# Mutating a nanobody against glycine cleavage system H protein

The target is the glycine cleavage system H protein of Aromatoleum aromaticum. The binding site lies mostly on strands, where small hydrophobic side chains sit among acidic and aromatic ones, with a short stretch of loop alongside.

Target sequence: MSNVPAELKYTKSHEWIRVEADGSLTIGVTDHAQEALGDVVFLELPEAGRQLAAGEACAVIESVKAASDIYAPVDGEVIASNQDAVDAPESVNADAYAAWLFKLKPANAGDVAALLDAQGYQAEIANA

Starting nanobody (VHH): QVQLQESGGGLVQPGGSLRLSCAASGFTSSIRIMSWVRQAPGEGREWVSSIVSRNGSTYYDDSVKGRFTIARDNVKNTLYLLMDSLKSDDTAVYYCTTFVRDRVTGRIVDVWGQGTQVTVSS

Co-folded model of the target and the binder:
Amino acid sequence: MSNVPAELKYTKSHEWIRVEADGSLTIGVTDHAQEALGDVVFLELPEAGRQLAAGEACAVIESVKAASDIYAPVDGEVIASNQDAVDAPESVNADAYAAWLFKLKPANAGDVAALLDAQGYQAEIANA
Amino acid sequence: QVQLQESGGGLVQPGGSLRLSCAASGFTSSIRIMSWVRQAPGEGREWVSSIVSRNGSTYYDDSVKGRFTIARDNVKNTLYLLMDSLKSDDTAVYYCTTFVRDRVTGRIVDVWGQGTQVTVSS
């Protein structure tokens, strides 16, 4: 059973979101997603300053057997991308929740309330 | 965009060997990984092996490890699968695959060849 930390928010497309004390968002892919992908070999992450719409494909994760777009969870501006993850994509497999991918400044602070909590995400992946 | 064409399949006896080829054409400089996937009659698709362009790393499904070797000739843009010690359960259509960004949607999609049949029968 995949690890789903209780303090994070989630999407149906298998992104995890940590809401930081300053209101910024840190985003990565879930443990469930890295298990399904297999060995991750490539990441393409968004440039800082890019404006994203909720649901917009903004990053790419590729493994030995699958490739997937990564989607913006809410409207916002990219404020950072994790070059260490790009340089060592296997870090996603080692610990998906430590291997953050990019950070957003959300356009509307309240938008995160519509994201799944851990229990809702557990239900989502149980039916997959 | 990217086109893939497999060849080299055939009928072999158990314990025999084959070399499959996959010619890649089009905008091949964007290819980051190439893979072999097989499909036996009435079965789902089974990933077999992959090679990563940037560092040449190779990966194999446990069922073929030690018997199959994936290699890529970057000059010819050709992917190979060297199959040794073939067993009857290796019988399948073998496909060469990669991932590309679709120009219309901007999304990552699979590209597949037409497949080449491998039959292992005594």
């Amino acid at each position: 059973m995949s690890n789903v930390p209780a303090e994070l928010k989630y999407t149906k497309s298998h992104e995890w979101i940590r809401v930081e004390a300053d209101g910024s968002l840190t985003i990565g892919v879930t443990d469930h997603a890295q298990e399904a992908l297999g060995d991750v070999v490539f990441l393409e992450l968004p440039e800082a300053g890019r404006q994203l719409a909720a649901g917009e494909a903004c990053a790419v994760i590729e493994s030995v057997k699958a490739a997937s777009d990564i989607y913006a969870p809410v409207d916002g501006e990219v404020i950072a991308s994790n070059q260490d993850a790009v340089d060592a994509p296997e870090s996603v497999n080692a610990d998906a929740y430590a291997a953050w991918l990019f950070k957003l400044k959300p356009a509307n602070a309240g938008d995160v309330a519509a994201l799944l909590d851990a229990q809702g995400y557990q239900a989502e992946i149980a039916n997959a | 965009q990217v086109q893939l064409q497999e060849s080299g399949g055939g009928l072999v006896q158990p314990g025999g060997s084959l070399r499959l080829s996959c010619a890649a054409s089009g905008f091949t400089s964007s290819i980051r990984i190439m893979s072999w996937v097989r499909q036996a009659p009435g079965e789902g698709r089974e990933w077999v092996s992959s090679i990563v362009s940037r560092n040449g790393s190779t990966y194999y499904d446990d069922s073929v490890k030690g018997r199959f070797t994936i290699a890529r000739d970057n000059v010819k843009n050709t992917l190979y699968l060297l199959m040794d010690s073939l067993k009857s359960d290796d019988t399948a259509v073998y496909y060469c695959t990669t991932f590309v960004r679709d120009r219309v949607t901007g999304r990552i999609v699979d590209v597949w060849g037409q497949g080449t049949q491998v039959t292992v029968s005594s």

All structures and binding outcomes here come from computation rather than measurement. Residues are numbered sequentially along each chain, not by an antibody scheme.

At the start, the binder's I33, S35, W47, S50 and Y59 gather around target loop residue V64. Binder R32 forms a salt bridge with target E62, and binder R101 pairs with target E44 and D69. From CDR3, F99 lies against target K65, A66 and A67, while I108 rests on target V60 and A67.

## Step 1: I108Y

The CDR3 mutation I108Y scores below the starting design. Tyrosine still meets target V60 and A67, but the backbone hydrogen bond to target D69 disappears, as does binder W47's contact with target K65. The larger ring may push the backbone out of position.

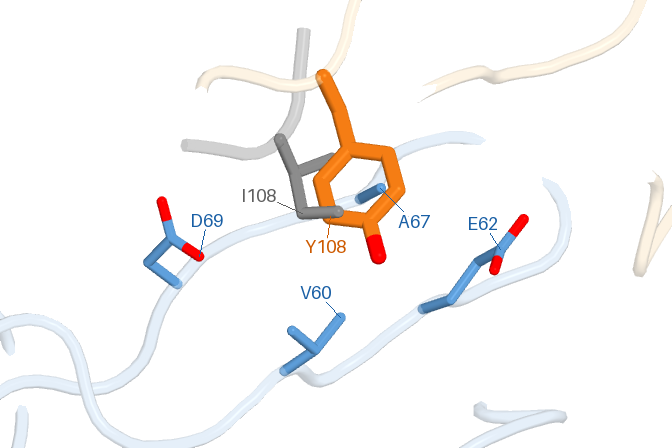
I108Y, with the old side chain in gray, the new one in orange and target V60, E62, A67 and D69 in blue. Here and below, any dashes link polar atoms that lie close in one sampled model; the discussion ignores those that don't recur across predictions.

## Step 2: S50F/I108S

Combining S50F in CDR2 with I108S underperforms badly in silico. The model cannot place this variant reliably, so its contacts are unknown. Removing a hydroxyl near target V64 and a hydrophobic side chain over target V60 and A67 could both contribute.

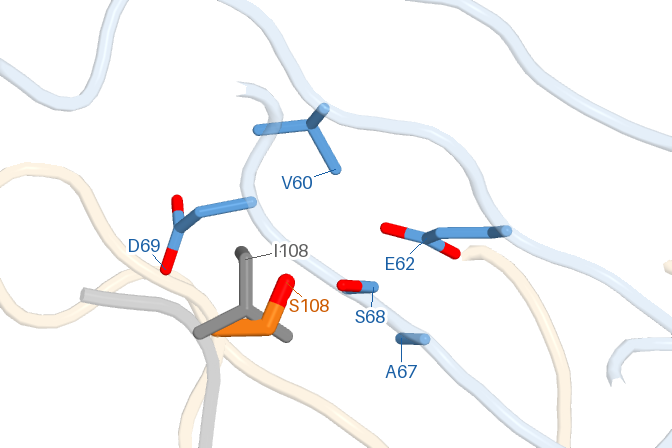
I108S laid onto the earlier design's pose, near target V60, A67 and D69.

## Step 3: F99K

F99K, in CDR3, scores below the running best. Phenylalanine covers target K65 through A67, whereas the lysine variant has no dependable pose. A positive charge may be unwelcome beside a lysine and two alanines.

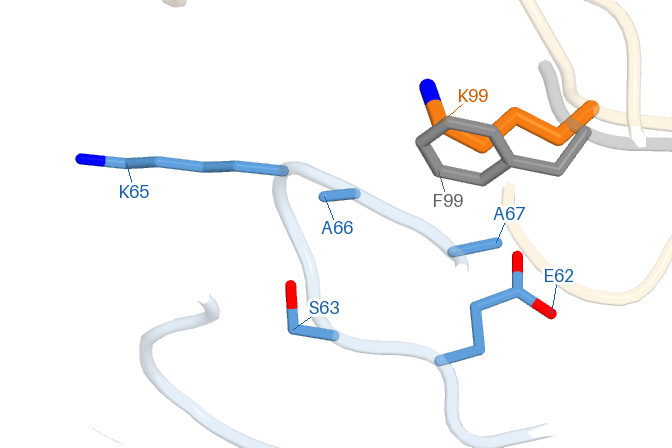
F99K beside target K65, A66 and A67.

## Step 4: Y59T/G106Y

Y59T in CDR2 and G106Y in CDR3 together underperform in silico. Threonine keeps the contact with target V64 but no longer reaches V41, and binder position 106 only grazes target D69 with either residue. The added ring seems to offer little, though neither mutation can be blamed alone.

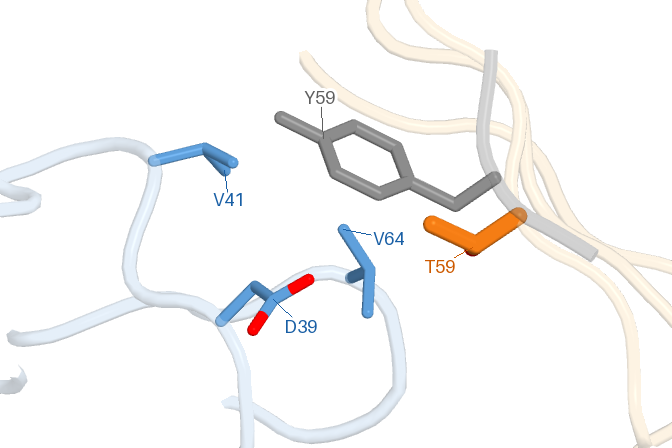
Y59T near target D39, V41 and V64.

## Step 5: R101I/I108N

The CDR3 pair R101I/I108N scores below the running best. I101 touches target D69 but cannot form arginine's salt bridges, and N108 leaves target V60 and A67 to hydrogen-bond with S68. The binder shifts, its R32 moving from target F42 and E62 to A67 and D69. The new contacts apparently do not repay the losses.

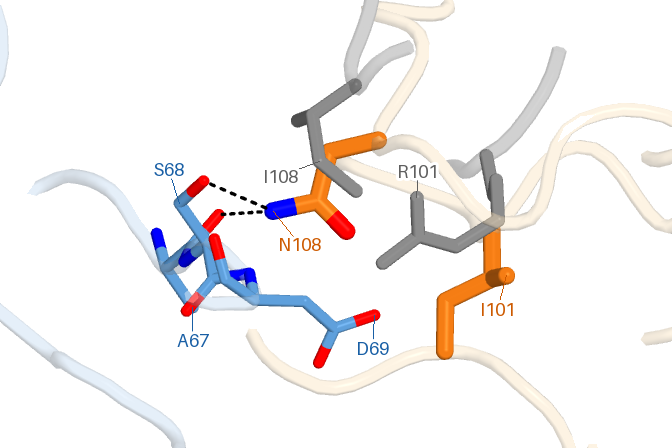
R101I/I108N near target A67, S68 and D69, with the old binder laid onto the new pose.

## Step 6: V52L/F99L

With V52L in CDR2 and F99L in CDR3, the design underperforms in silico. L52 still meets target V41, while L99 keeps target A66 and A67 but loses K65. Among other changes, binder R54 replaces R32 on target F42, and binder R101 loses its salt bridge to target E44. Either mutation could be responsible.

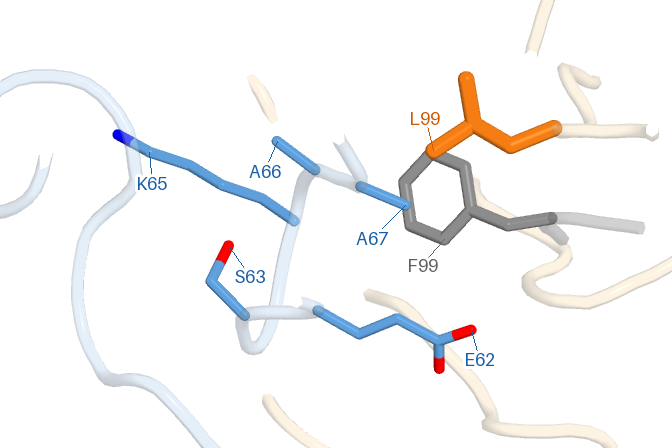
F99L beside target K65, A66 and A67.

## Step 7: F99V

F99V also scores below the running best. The ring that lay along target K65 through A67 is gone, and no trustworthy pose shows what valine does instead. Hydrophobicity alone seems insufficient at this position.

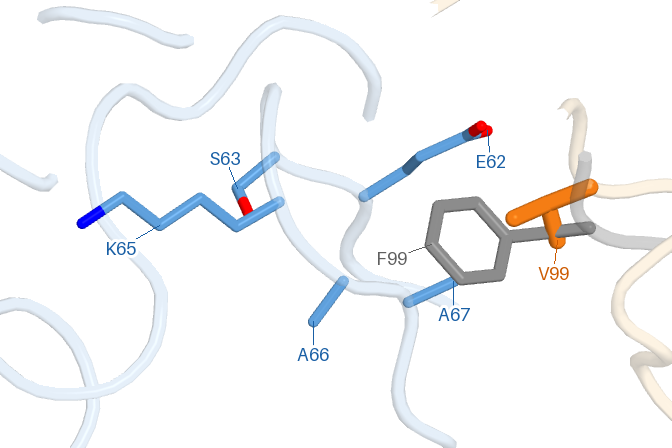
F99V with target E62, S63, K65, A66 and A67.

## Step 8: R32D/R107I

R32D in CDR1 with R107I in CDR3 scores far below the running best. The variant's placement is uncertain. Aspartate would put a negative charge where arginine pairs with target E62, making repulsion plausible, but the arginine lying on target D69 and Y71 is replaced too.

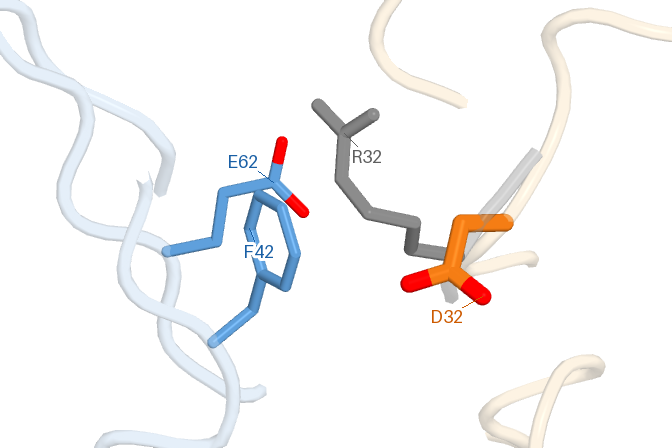
R32D near target F42 and E62.

## Step 9: R32K/I108L

R32K/I108L underperforms in silico. Lysine stays on target F42 without the salt bridge to E62. Leucine touches target A67 and S68, giving up V60 and the backbone bond to D69. Binder W47, S50 and R101 lose contacts as well, suggesting that shape matters even when charge and hydrophobicity are conserved.

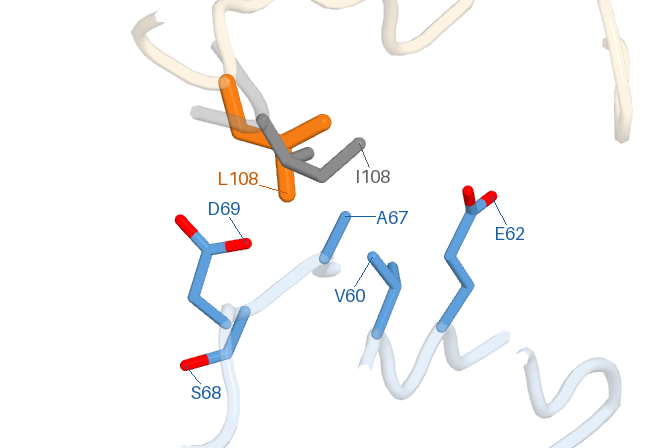
I108L near target V60, A67, S68 and D69.

## Step 10: S50F

On its own, S50F scores below the running best. Serine's hydrogen bond to the target V64 backbone gives way to a ring against target V41 and V64. Binder V52 and Y59 lose their hold on that patch, so phenylalanine appears to displace its neighbors.

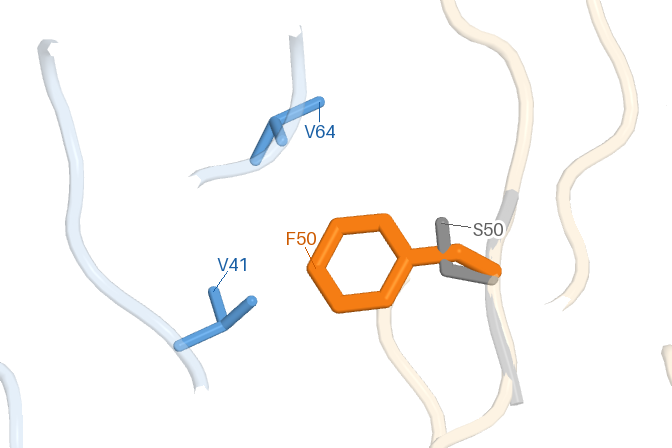
S50F at target V41 and V64, with the old binder laid onto the new pose.

## Step 11: R107G

R107G scores about level with the running best and is not kept. Glycine gives up arginine's contacts with target D69 and Y71. Binder R101's bridge to target E44 and binder I108's backbone bond to target D69 also vanish, which suggests that these interactions are dispensable here.

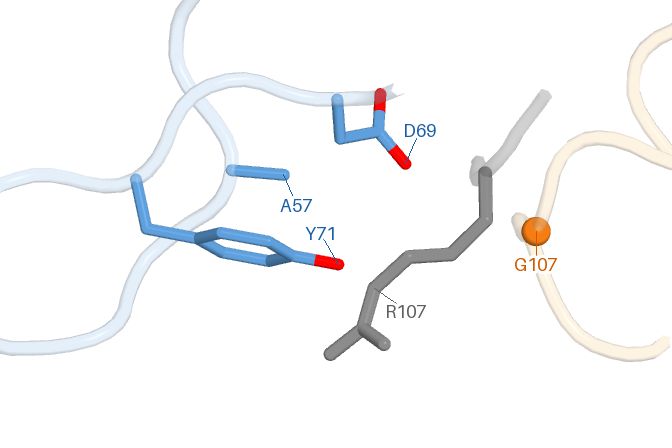
R107G near target A57, D69 and Y71.

## Step 12: R101Y

R101Y underperforms by a wide margin in silico. No reliable pose emerges, but a neutral ring cannot reproduce the salt bridges to target E44 and D69, so lost charge pairing is a likely cause.

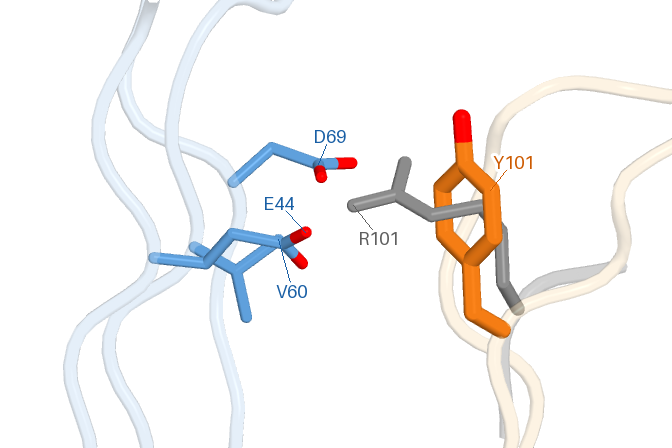
R101Y with target E44, V60 and D69.

## Step 13: Y59H

Y59H roughly ties in silico, leaving the starting design as the running best. Histidine retains target V64 but not V41, and binder R101 loses its bridge to target D69 while keeping E44. Reaching V41 from position 59 therefore seems optional.

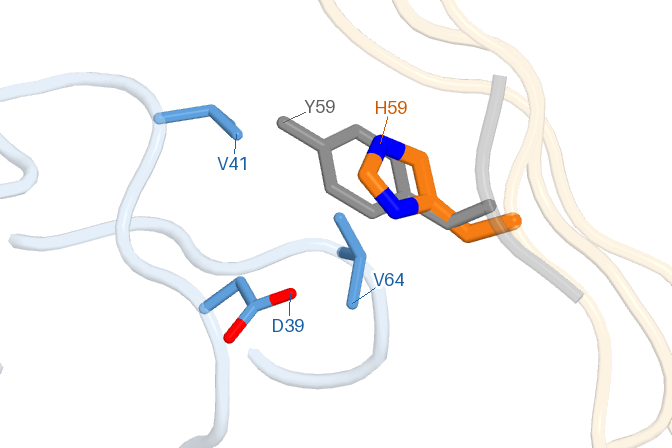
Y59H near target D39, V41 and V64.

## Step 14: F99A/R107P

The CDR3 pair F99A/R107P outperforms the starting design in silico and becomes the running best. A99 touches only target A67, and P107 just brushes target D69 and Y71. Binder I33 gains target A66 and A67, and binder R54 takes over target F42 from R32. Binder S50 and V52 lose their packing against target V64 and V41, respectively.

Alanine may leave room for CDR1 to settle in a way that lysine, leucine and valine do not, while proline may stiffen CDR3. Neither mutation is tested alone, so the credit belongs to the pair.

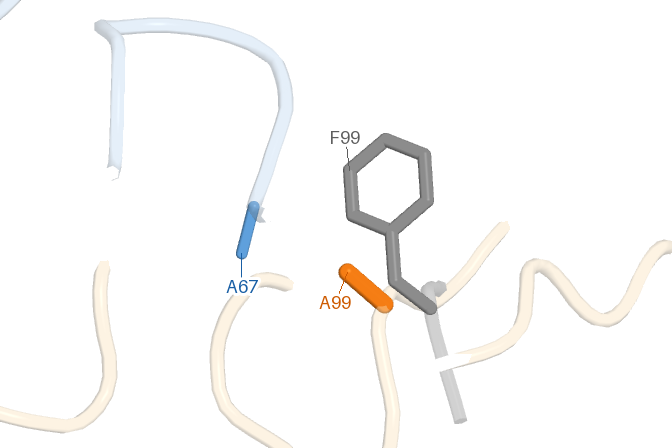
F99A beside target A67, with the old binder laid onto the new pose.

## Step 15: R101S

Added to F99A/R107P, R101S scores far below the running best. Arginine here bridges to target D69, whereas serine makes no lasting contact. The salt bridge that binder R32 now forms with target E44 is lost too, so R101 may help position more than its own side chain.

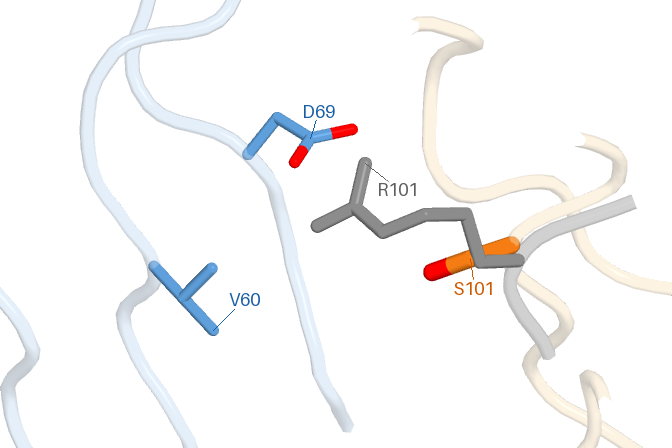
R101S near target V60 and D69.

## Step 16: V52L

V52L, added to F99A/R107P, scores above the running best and is kept. Valine only skims target E62, while leucine lightly reaches target V41, E62, S63 and V64. It may fill space better, but such faint contacts do not clearly explain the gain. The same mutation underperforms alongside F99L in step 6, showing that a losing pair can contain a mutation useful in another setting.

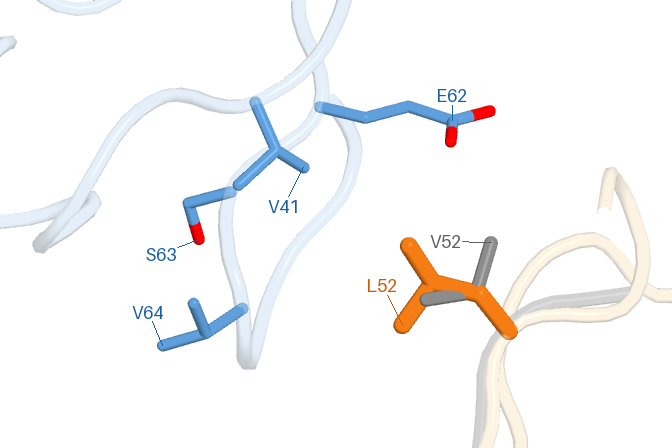
V52L near target V41, E62, S63 and V64.

## The resulting design: V52L/F99A/R107P

The overall best carries V52L/F99A/R107P. It scores far above the start, and its interface is predicted with confidence.

Final sequence: QVQLQESGGGLVQPGGSLRLSCAASGFTSSIRIMSWVRQAPGEGREWVSSILSRNGSTYYDDSVKGRFTIARDNVKNTLYLLMDSLKSDDTAVYYCTTAVRDRVTGPIVDVWGQGTQVTVSS

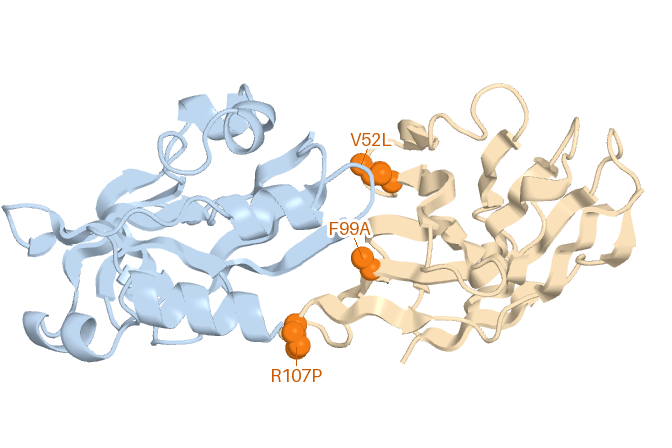
The whole complex, with the target in pale blue, the binder in pale orange and the V52L/F99A/R107P side chains as orange spheres.

## What this target wants from a binder

The predictions favor arginines facing the target's acids: binder R32 with E44 and E62, R54 with E62, and R101 with D69. The evidence is clearest for R101, where both single replacements score far lower.

They also favor hydrophobic cover for the strands, with binder I33 on target A66 and A67, and binder I108 across target V60 and A67 through D69. At the target's loop, a small polar S50 bonds to the V64 backbone, Y59 lies against V64, and W47 meets K65. Histidine is tolerated at binder position 59 in the starting design. The roles of binder I33, W47 and R54 rest on modelled contacts alone.

Around these anchors, the predictions prefer binder A99 together with P107, and leucine at 52 in that background. They disfavor neutral replacements for R101, a bulky ring at 50, and lysine or valine at 99. Every variant that changes R32 or I108 also scores lower, although only I108Y is tested alone.